# Shaping a nanobody against archaeal ribosomal protein uL23

A tryptophan sits on a helix near the amino terminus of uL23, a protein of the archaeal large ribosomal subunit. Its broad ring and the oily and acidic residues around it formed the site for this series of nanobodies. All structures and binding outcomes were predicted by computer, and none was measured.

Target sequence: MEVDRAWEVIENPHMTEQAMDMIDQENKLVLMVDLEADKNQVQDAIETLFDVTVEKVNTNITSSAKKKAFVRLSPSDDAMDLATELGMM

Starting nanobody: EVQLVESGGGLVQPGRSLTLSCAASGFTVDGKKMGWYRQAPGKQRELVAAIFLLLTVYADSVKGRFTISRDNAKNSIYLQMNSLRPEDTALYYCAAALGPPKPDYWGQGTQVTVSS

A model of the two together, with the target as the first chain:
């Protein structure tokens, strides 16, 4: 995926207490993403921007018509390190 | 009112450096998704560099030569362009994505011309 497309897929981190627990406990980031992006596009964007390997992506659409992505990293990558690098911590 | 004002463009010889500045008003740059785009004649606008929180990203064509930075005290972002090449000739835009994931605010652009 091209960097400029990948950059347009990712909106902002989701910073609830539950999302922060997932980083530590499940190796999982929660991000708000482009409503038009599917799971594969979210995976490609994360791997492109952050130089990590994604294991699984789940998405849902919230009541406010935003798309939330739950991005589990491979065991070789640490979601806590990525969150710190992004300034989420 | 949100405004982005670019400056620092000009005519330079290959191998030289320029620093572009983008002064923002109407919002604070801290923590915002911002970037530099460029458009050469007859080409589509392309991302050059972007900054969001502590993350910086660069187009492959500029990695190792260009550096994006943010100065919260001056409410500005910058693009340091080193080892300039003729293919870097373009109109350079500062952009911000304050609502949607795509940039929704643009400056007017500053011309960079790299030529002998």
């Amino acid at each position: 995926m091209e960097v400029d497309r990948a950059w347009e897929v990712i909106e902002n981190p989701h910073m609830t207490e539950q999302a922060m627990d997932m980083i530590d406990q499940e190796n999982k980031l929660v991000l708000m993403v482009d409503l038009e992006a599917d799971k594969n596009q979210v995976q490609d964007a994360i791997e492109t921007l952050f130089d990590v390997t994604v294991e699984k992506v789940n998405t849902n659409i919230t009541s406010s018509a935003k798309k939330k992505a739950f991005v589990r990293l491979s065991p070789s990558d640490d979601a806590m390190d990525l969150a710190t690098e992004l300034g989420m911590m | 009112e949100v405004q982005l004002v670019e400056s620092g463009g000009g005519l330079v010889q290959p191998g030289r450096s320029l620093t572009l500045s983008c002064a923002a008003s109407g919002f604070t740059v801290d923590g915002k998704k911002m970037g530099w785009y460029r458009q050469a004649p007859g080409k589509q606008r392309e991302l050059v560099a972007a900054i969001f929180l502590l993350l910086t990203v660069y187009a492959d064509s500029v990695k190792g030569r260009f550096t994006i930075s943010r100065d919260n005290a001056k409410n500005s972002i910058y693009l340091q362009m080193n080892s300039l090449r003729p293919e870097d000739t373009a109109l350079y835009y500062c952009a911000a994505a304050l609502g949607p994931p795509k940039p929704d605010y643009w400056g007017q652009g500053t011309q960079v011309t790299v030529s002998s």

Numbering runs sequentially along each chain, without an antibody scheme. Each candidate was made from the current lead, initially the starting nanobody.

## 1. Position 55

The first candidate had phenylalanine in place of Leu55, in the binding loop CDR2. The starting nanobody had no reliable placement, so the leucine's contacts were unknown. Against the current lead, predicted binding was a tie. Phe55 lay against target Trp7, Leu49, Phe50 and Leu86, but these contacts brought no clear gain, and the substitution was not kept.

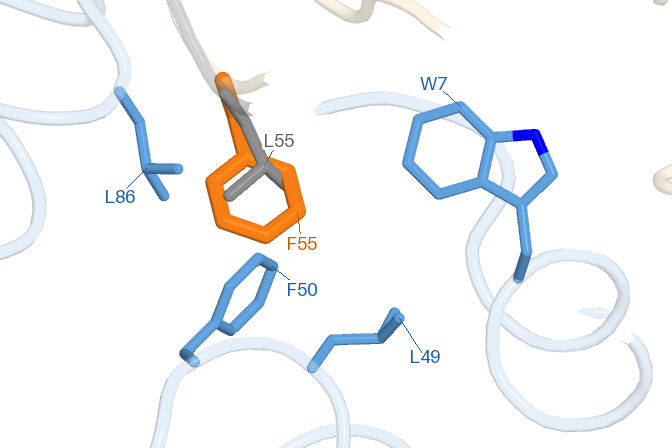
Phenylalanine (new, orange) in place of Leu55 (old, gray), with target Trp7, Leu49, Phe50 and Leu86 (blue). These views use one predicted model apiece and draw its polar contacts as dashes; a bond that most other predictions lack is treated as absent in the text.

## 2. Position 57

Next came tryptophan in place of Val57, another CDR2 residue with unknown contacts. The substitution hurt predicted binding and was dropped. Placement remained uncertain, leaving no contacts to explain why.

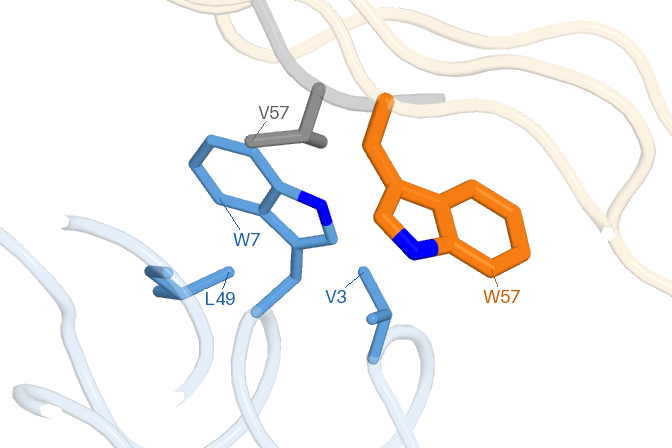
Tryptophan in place of Val57, with target Val3, Trp7 and Leu49.

## 3. Position 52

This candidate had leucine in place of Phe52 in CDR2, whose partners were likewise unknown. It was predicted to bind far more tightly than the current lead, and replaced it. The nanobody now had a definite placement, with Leu52 against target Trp7. The smaller side chain probably fitted where a rigid phenyl ring had crowded the tryptophan.

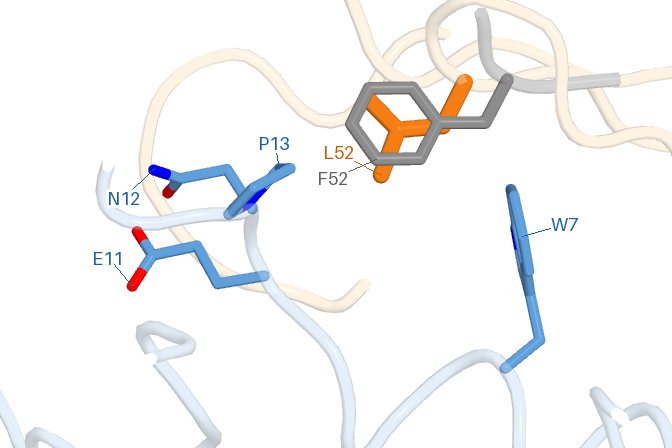
Leucine in place of Phe52, with target Trp7, Glu11, Asn12 and Pro13.

## 4. Position 33

In CDR1, tryptophan went in place of Lys33, which had rested on target Trp7 and hydrogen-bonded to the backbone of Trp7 and Ile10. In predicted binding, the current lead held a large advantage. The candidate could not be placed reliably. Lysine's slender chain and terminal amine suit backbone carbonyls, which a bulky ring presumably could not reach.

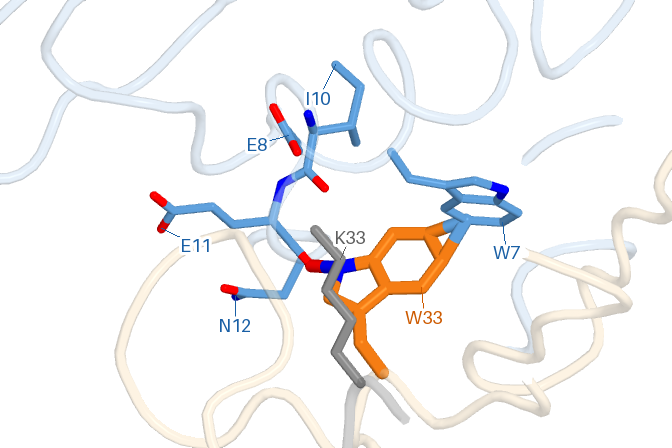
Tryptophan in place of Lys33, with target Trp7, Ile10 and Glu11.

## 5. Positions 34, 101 and 102

This candidate combined phenylalanine in place of Met34 in CDR1 with asparagine in place of both Pro101 and Lys102 in CDR3. On the target, the methionine had grazed Trp7, the proline had met Glu11 and Asp34, and the lysine Glu8. The combination hurt predicted binding and was dropped.

Phe34 still grazed target Trp7, and Asn101 had no stable partner. Asn102 hydrogen-bonded to the target backbone at Trp7 and Glu8, and binder Val57 reached target Leu49. Losing the proline's packing or the lysine's charge may have outweighed those gains.

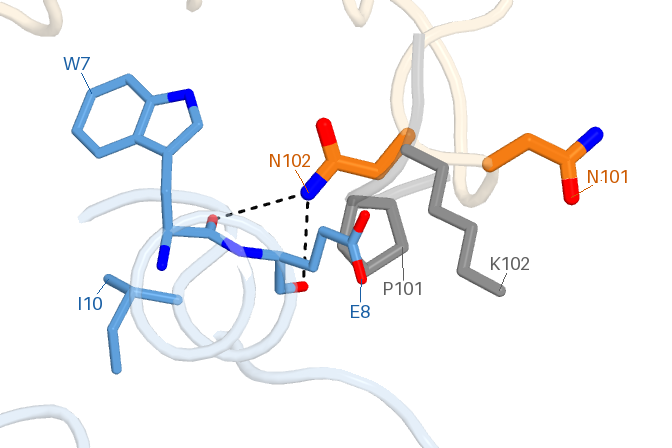
Asparagine in place of Pro101 and Lys102, with target Trp7, Glu8 and Ile10 and the old binder overlaid on the new placement.

## 6. Position 55

Phenylalanine again went in place of Leu55, which by now touched target Trp7, Phe50 and Leu86. The complex was predicted to be tighter, and the candidate became the current lead. Phe55 kept those partners and added target Leu49, although binder Val57 left target Val3. The ring probably filled this hydrophobic patch better. The same substitution had earlier tied, so its benefit apparently depended on binder Leu52.

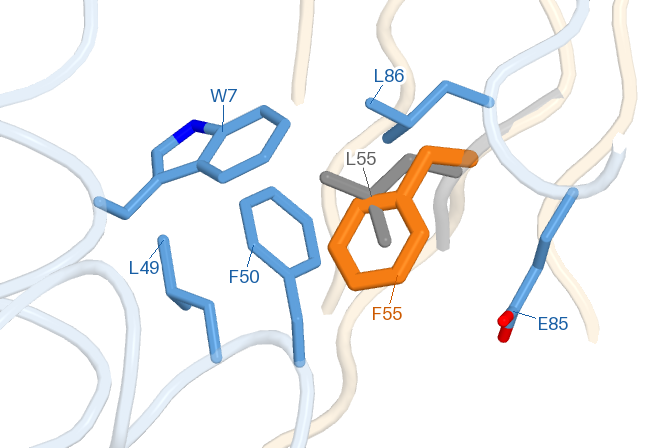
Phenylalanine in place of Leu55, with target Trp7, Leu49, Phe50 and Leu86.

## 7. Positions 55 and 99

Here tryptophan in place of Phe55 accompanied asparagine in place of Gly99 in CDR3. The phenylalanine had covered the hydrophobic patch, and the glycine's backbone had hydrogen-bonded to target Lys66. The predicted advantage went to the candidate, making it the current lead.

Trp55 traded target Leu49 for Ile10, while Asn99 made no lasting contact. Binder Pro100 took over target Glu11 from Pro101, which gained target Glu8, and binder Lys102 formed a salt bridge with that same Glu8. Either the larger ring or the rearranged loop could have been responsible.

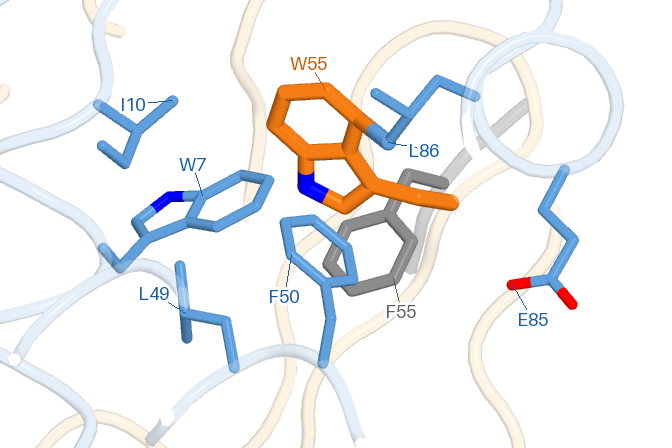
Tryptophan in place of Phe55, with target Trp7, Ile10, Leu49, Phe50 and Leu86.

## 8. Position 101

Glycine went in place of Pro101, which had leaned on target Glu8 and Asp34. The substitution badly hurt predicted binding and was dropped. Gly101 found no stable partner, and binder Lys102 still touched Glu8 but lost its salt bridge. Proline's ring had probably both supplied packing and steadied the loop.

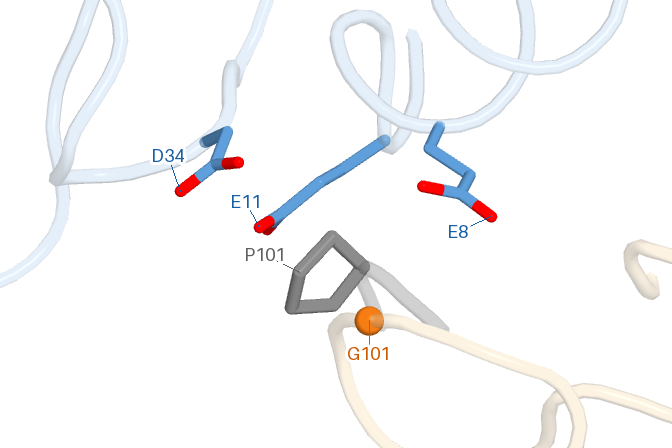
Glycine in place of Pro101, with target Glu8, Glu11 and Asp34.

## 9. Positions 54 and 55

This candidate had isoleucine in place of both Leu54 and Trp55 in CDR2. The leucine had touched target Gly87 and shared a backbone-to-backbone hydrogen bond with Leu86; the tryptophan had covered target Trp7, Ile10, Phe50 and Leu86. The complex was predicted to be far weaker, so the current lead stood.

Ile54 touched target Glu85 and Gly87 without that hydrogen bond, and Ile55 missed target Ile10. Branching near the backbone, loss of the ring, or both may have spoiled the fit.

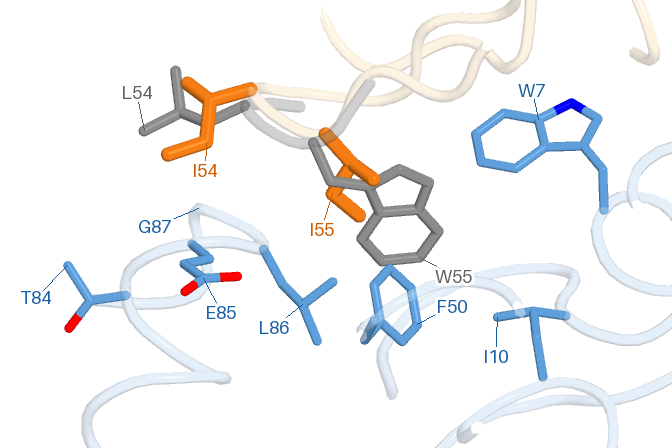
Isoleucine in place of Leu54 and Trp55, with target Trp7, Ile10, Phe50, Leu86 and Gly87.

## 10. Position 101

Tyrosine went in place of Pro101, the neighbor of target Glu8 and Asp34. Predicted binding favored the current lead by a wide margin. Tyr101 retained only Asp34, and binder Lys102 lost its salt bridge. With both glycine and tyrosine faring poorly, proline's constrained shape seemed to matter more than size.

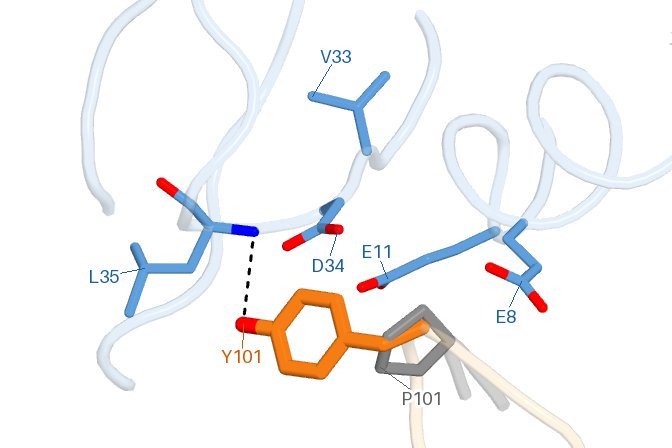
Tyrosine in place of Pro101, with target Glu8, Glu11 and Asp34.

## 11. Positions 54, 55 and 57

CDR2 received glycine in place of Leu54 and phenylalanine in place of both Trp55 and Val57. On the target, the leucine had engaged Leu86 and Gly87, the tryptophan the hydrophobic patch, and the valine Trp7 and Leu49. The set hurt predicted binding and was dropped.

Gly54 kept the backbone bond but lost target Gly87. Phe55 exchanged target Ile10 for Glu85, gaining a backbone bond there, and Phe57 exchanged target Trp7 for Val3. Lost packing may have contributed, though no substitution could be singled out.

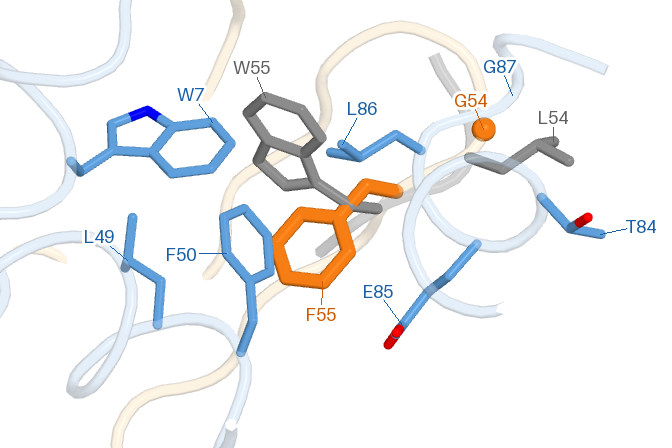
Glycine in place of Leu54 and phenylalanine in place of Trp55, with target Trp7, Phe50, Glu85, Leu86 and Gly87.

## 12. Positions 54 and 55

Glutamine went in place of Leu54, the backbone partner of target Leu86, and valine in place of Trp55 on the hydrophobic patch. The candidate was predicted to bind far less tightly than the current lead. Gln54 lost the bond and only skimmed target Thr84, Glu85 and Gly87. Val55 touched target Phe50, Glu85 and Leu86 but seemed too short to reach Trp7. Both losses plausibly mattered.

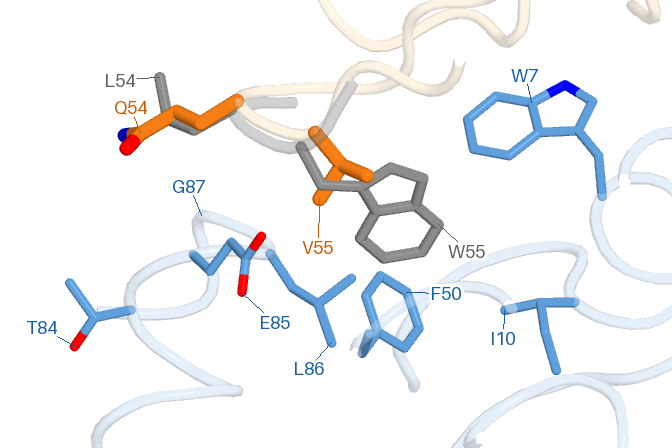
Glutamine in place of Leu54 and valine in place of Trp55, with target Trp7, Phe50, Glu85 and Leu86.

## 13. Position 53

This candidate had valine in place of Leu53, a CDR2 residue lying against target Pro13 and Leu86. The current lead kept a large predicted advantage. Val53 lost both partners and met only target Gly87, suggesting that hydrophobicity without leucine's reach was insufficient.

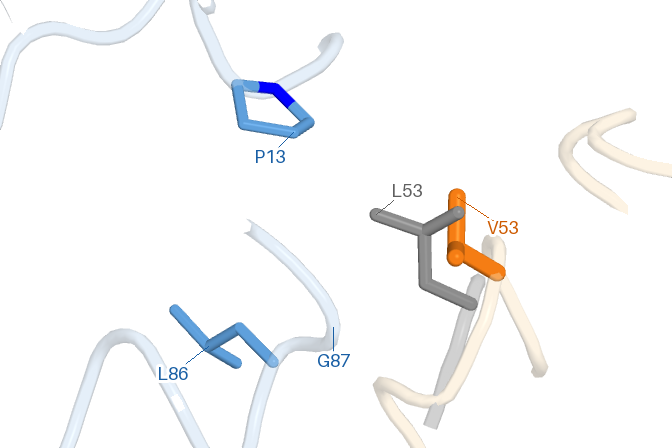
Valine in place of Leu53, with target Pro13, Leu86 and Gly87.

## 14. Positions 31, 55 and 100

Aspartate in place of Gly31 in CDR1 came with phenylalanine in place of Trp55 and glycine in place of Pro100. Gly31 had lacked a stable partner, Trp55 had covered the hydrophobic patch, and Pro100 had touched target Glu11. Together they helped predicted binding, and the candidate became the current lead.

Asp31 made no lasting contact, Phe55 traded target Ile10 for Leu49, and Gly100 brushed target Glu11 and Lys66. Binder Pro101 regained Glu11, while the salt bridge from binder Lys102 to target Glu8 gave way to packing. These contacts did not clearly explain the gain.

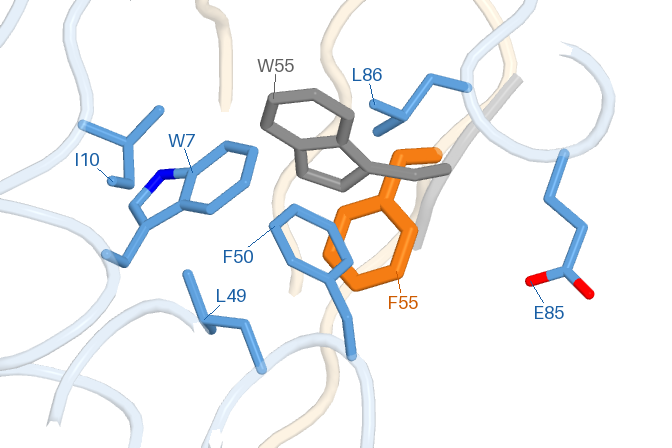
Phenylalanine in place of Trp55, with target Trp7, Ile10, Leu49, Phe50 and Leu86.

## 15. Position 33

Phenylalanine went in place of Lys33, which had lain along target Trp7 and Glu11 and bonded to the backbone of Trp7 and Ile10. The modelled complex was far weaker, and the current lead stood. No reliable placement remained, as with tryptophan here, again suggesting a need for a slim hydrogen-bond donor.

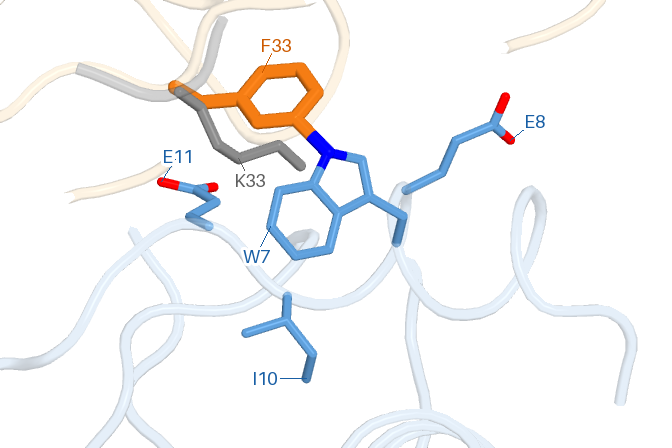
Phenylalanine in place of Lys33, with target Trp7, Glu8, Ile10 and Glu11.

## 16. Positions 51, 54 and 99

This candidate had leucine in place of Ile51 in CDR2, histidine in place of Leu54 and glutamine in place of Asn99. On the target, the old residues had respectively grazed Trp7, engaged Leu86 and Gly87, and brushed Glu11 and Lys66. The predicted advantage stayed with the current lead.

Leu51 still grazed target Trp7, and the Gln99 backbone bonded to target Lys66. His54 kept the backbone bond to target Leu86 but no longer packed against it, a possible cause that was not tested alone.

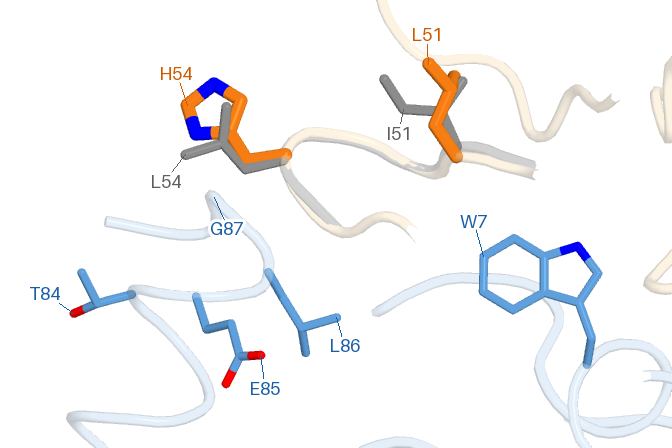
Leucine in place of Ile51 and histidine in place of Leu54, with target Trp7, Leu86 and Gly87.

## What the target wants

Candidate 14 ranked best, with predicted binding far better than that of the starting nanobody. It carried forward Asp31, Leu52, Phe55, Asn99 and Gly100, and its interface was modelled with confidence.

Final nanobody: EVQLVESGGGLVQPGRSLTLSCAASGFTVDDKKMGWYRQAPGKQRELVAAILLLFTVYADSVKGRFTISRDNAKNSIYLQMNSLRPEDTALYYCAAALNGPKPDYWGQGTQVTVSS

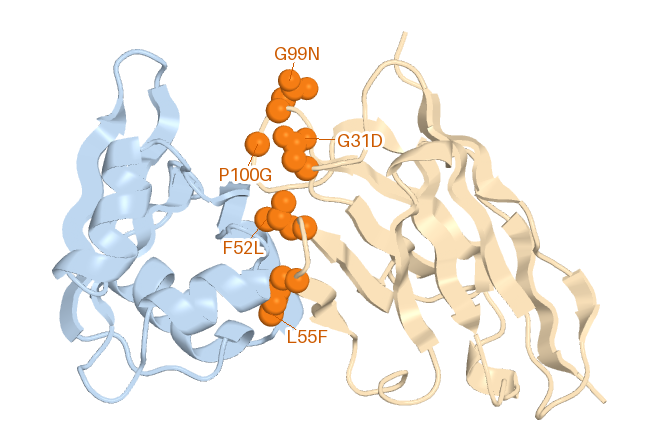
The final complex, with the target pale blue, the binder pale orange and side chains that differ from the start as orange spheres.

The predictions favored surrounding target Trp7, here with binder Lys33, framework Leu47, Ala50, Leu52, Phe55 and Val57. Single substitutions supported lysine at 33 to bond with the target backbone, leucine over phenylalanine at 52, leucine's reach at 53 and proline at 101. Position 55 favored an aromatic ring once Leu52 was present. Less certainly, combined substitutions supported leucine at 54, bonded through its backbone to target Leu86, and lysine at 102, which ended in a salt bridge with target Asp34.

The predictions argued against aromatic bulk at binder positions 33, 52 and probably 57, against short or early-branching side chains at 53 through 55, and against giving up the rigid proline at 101.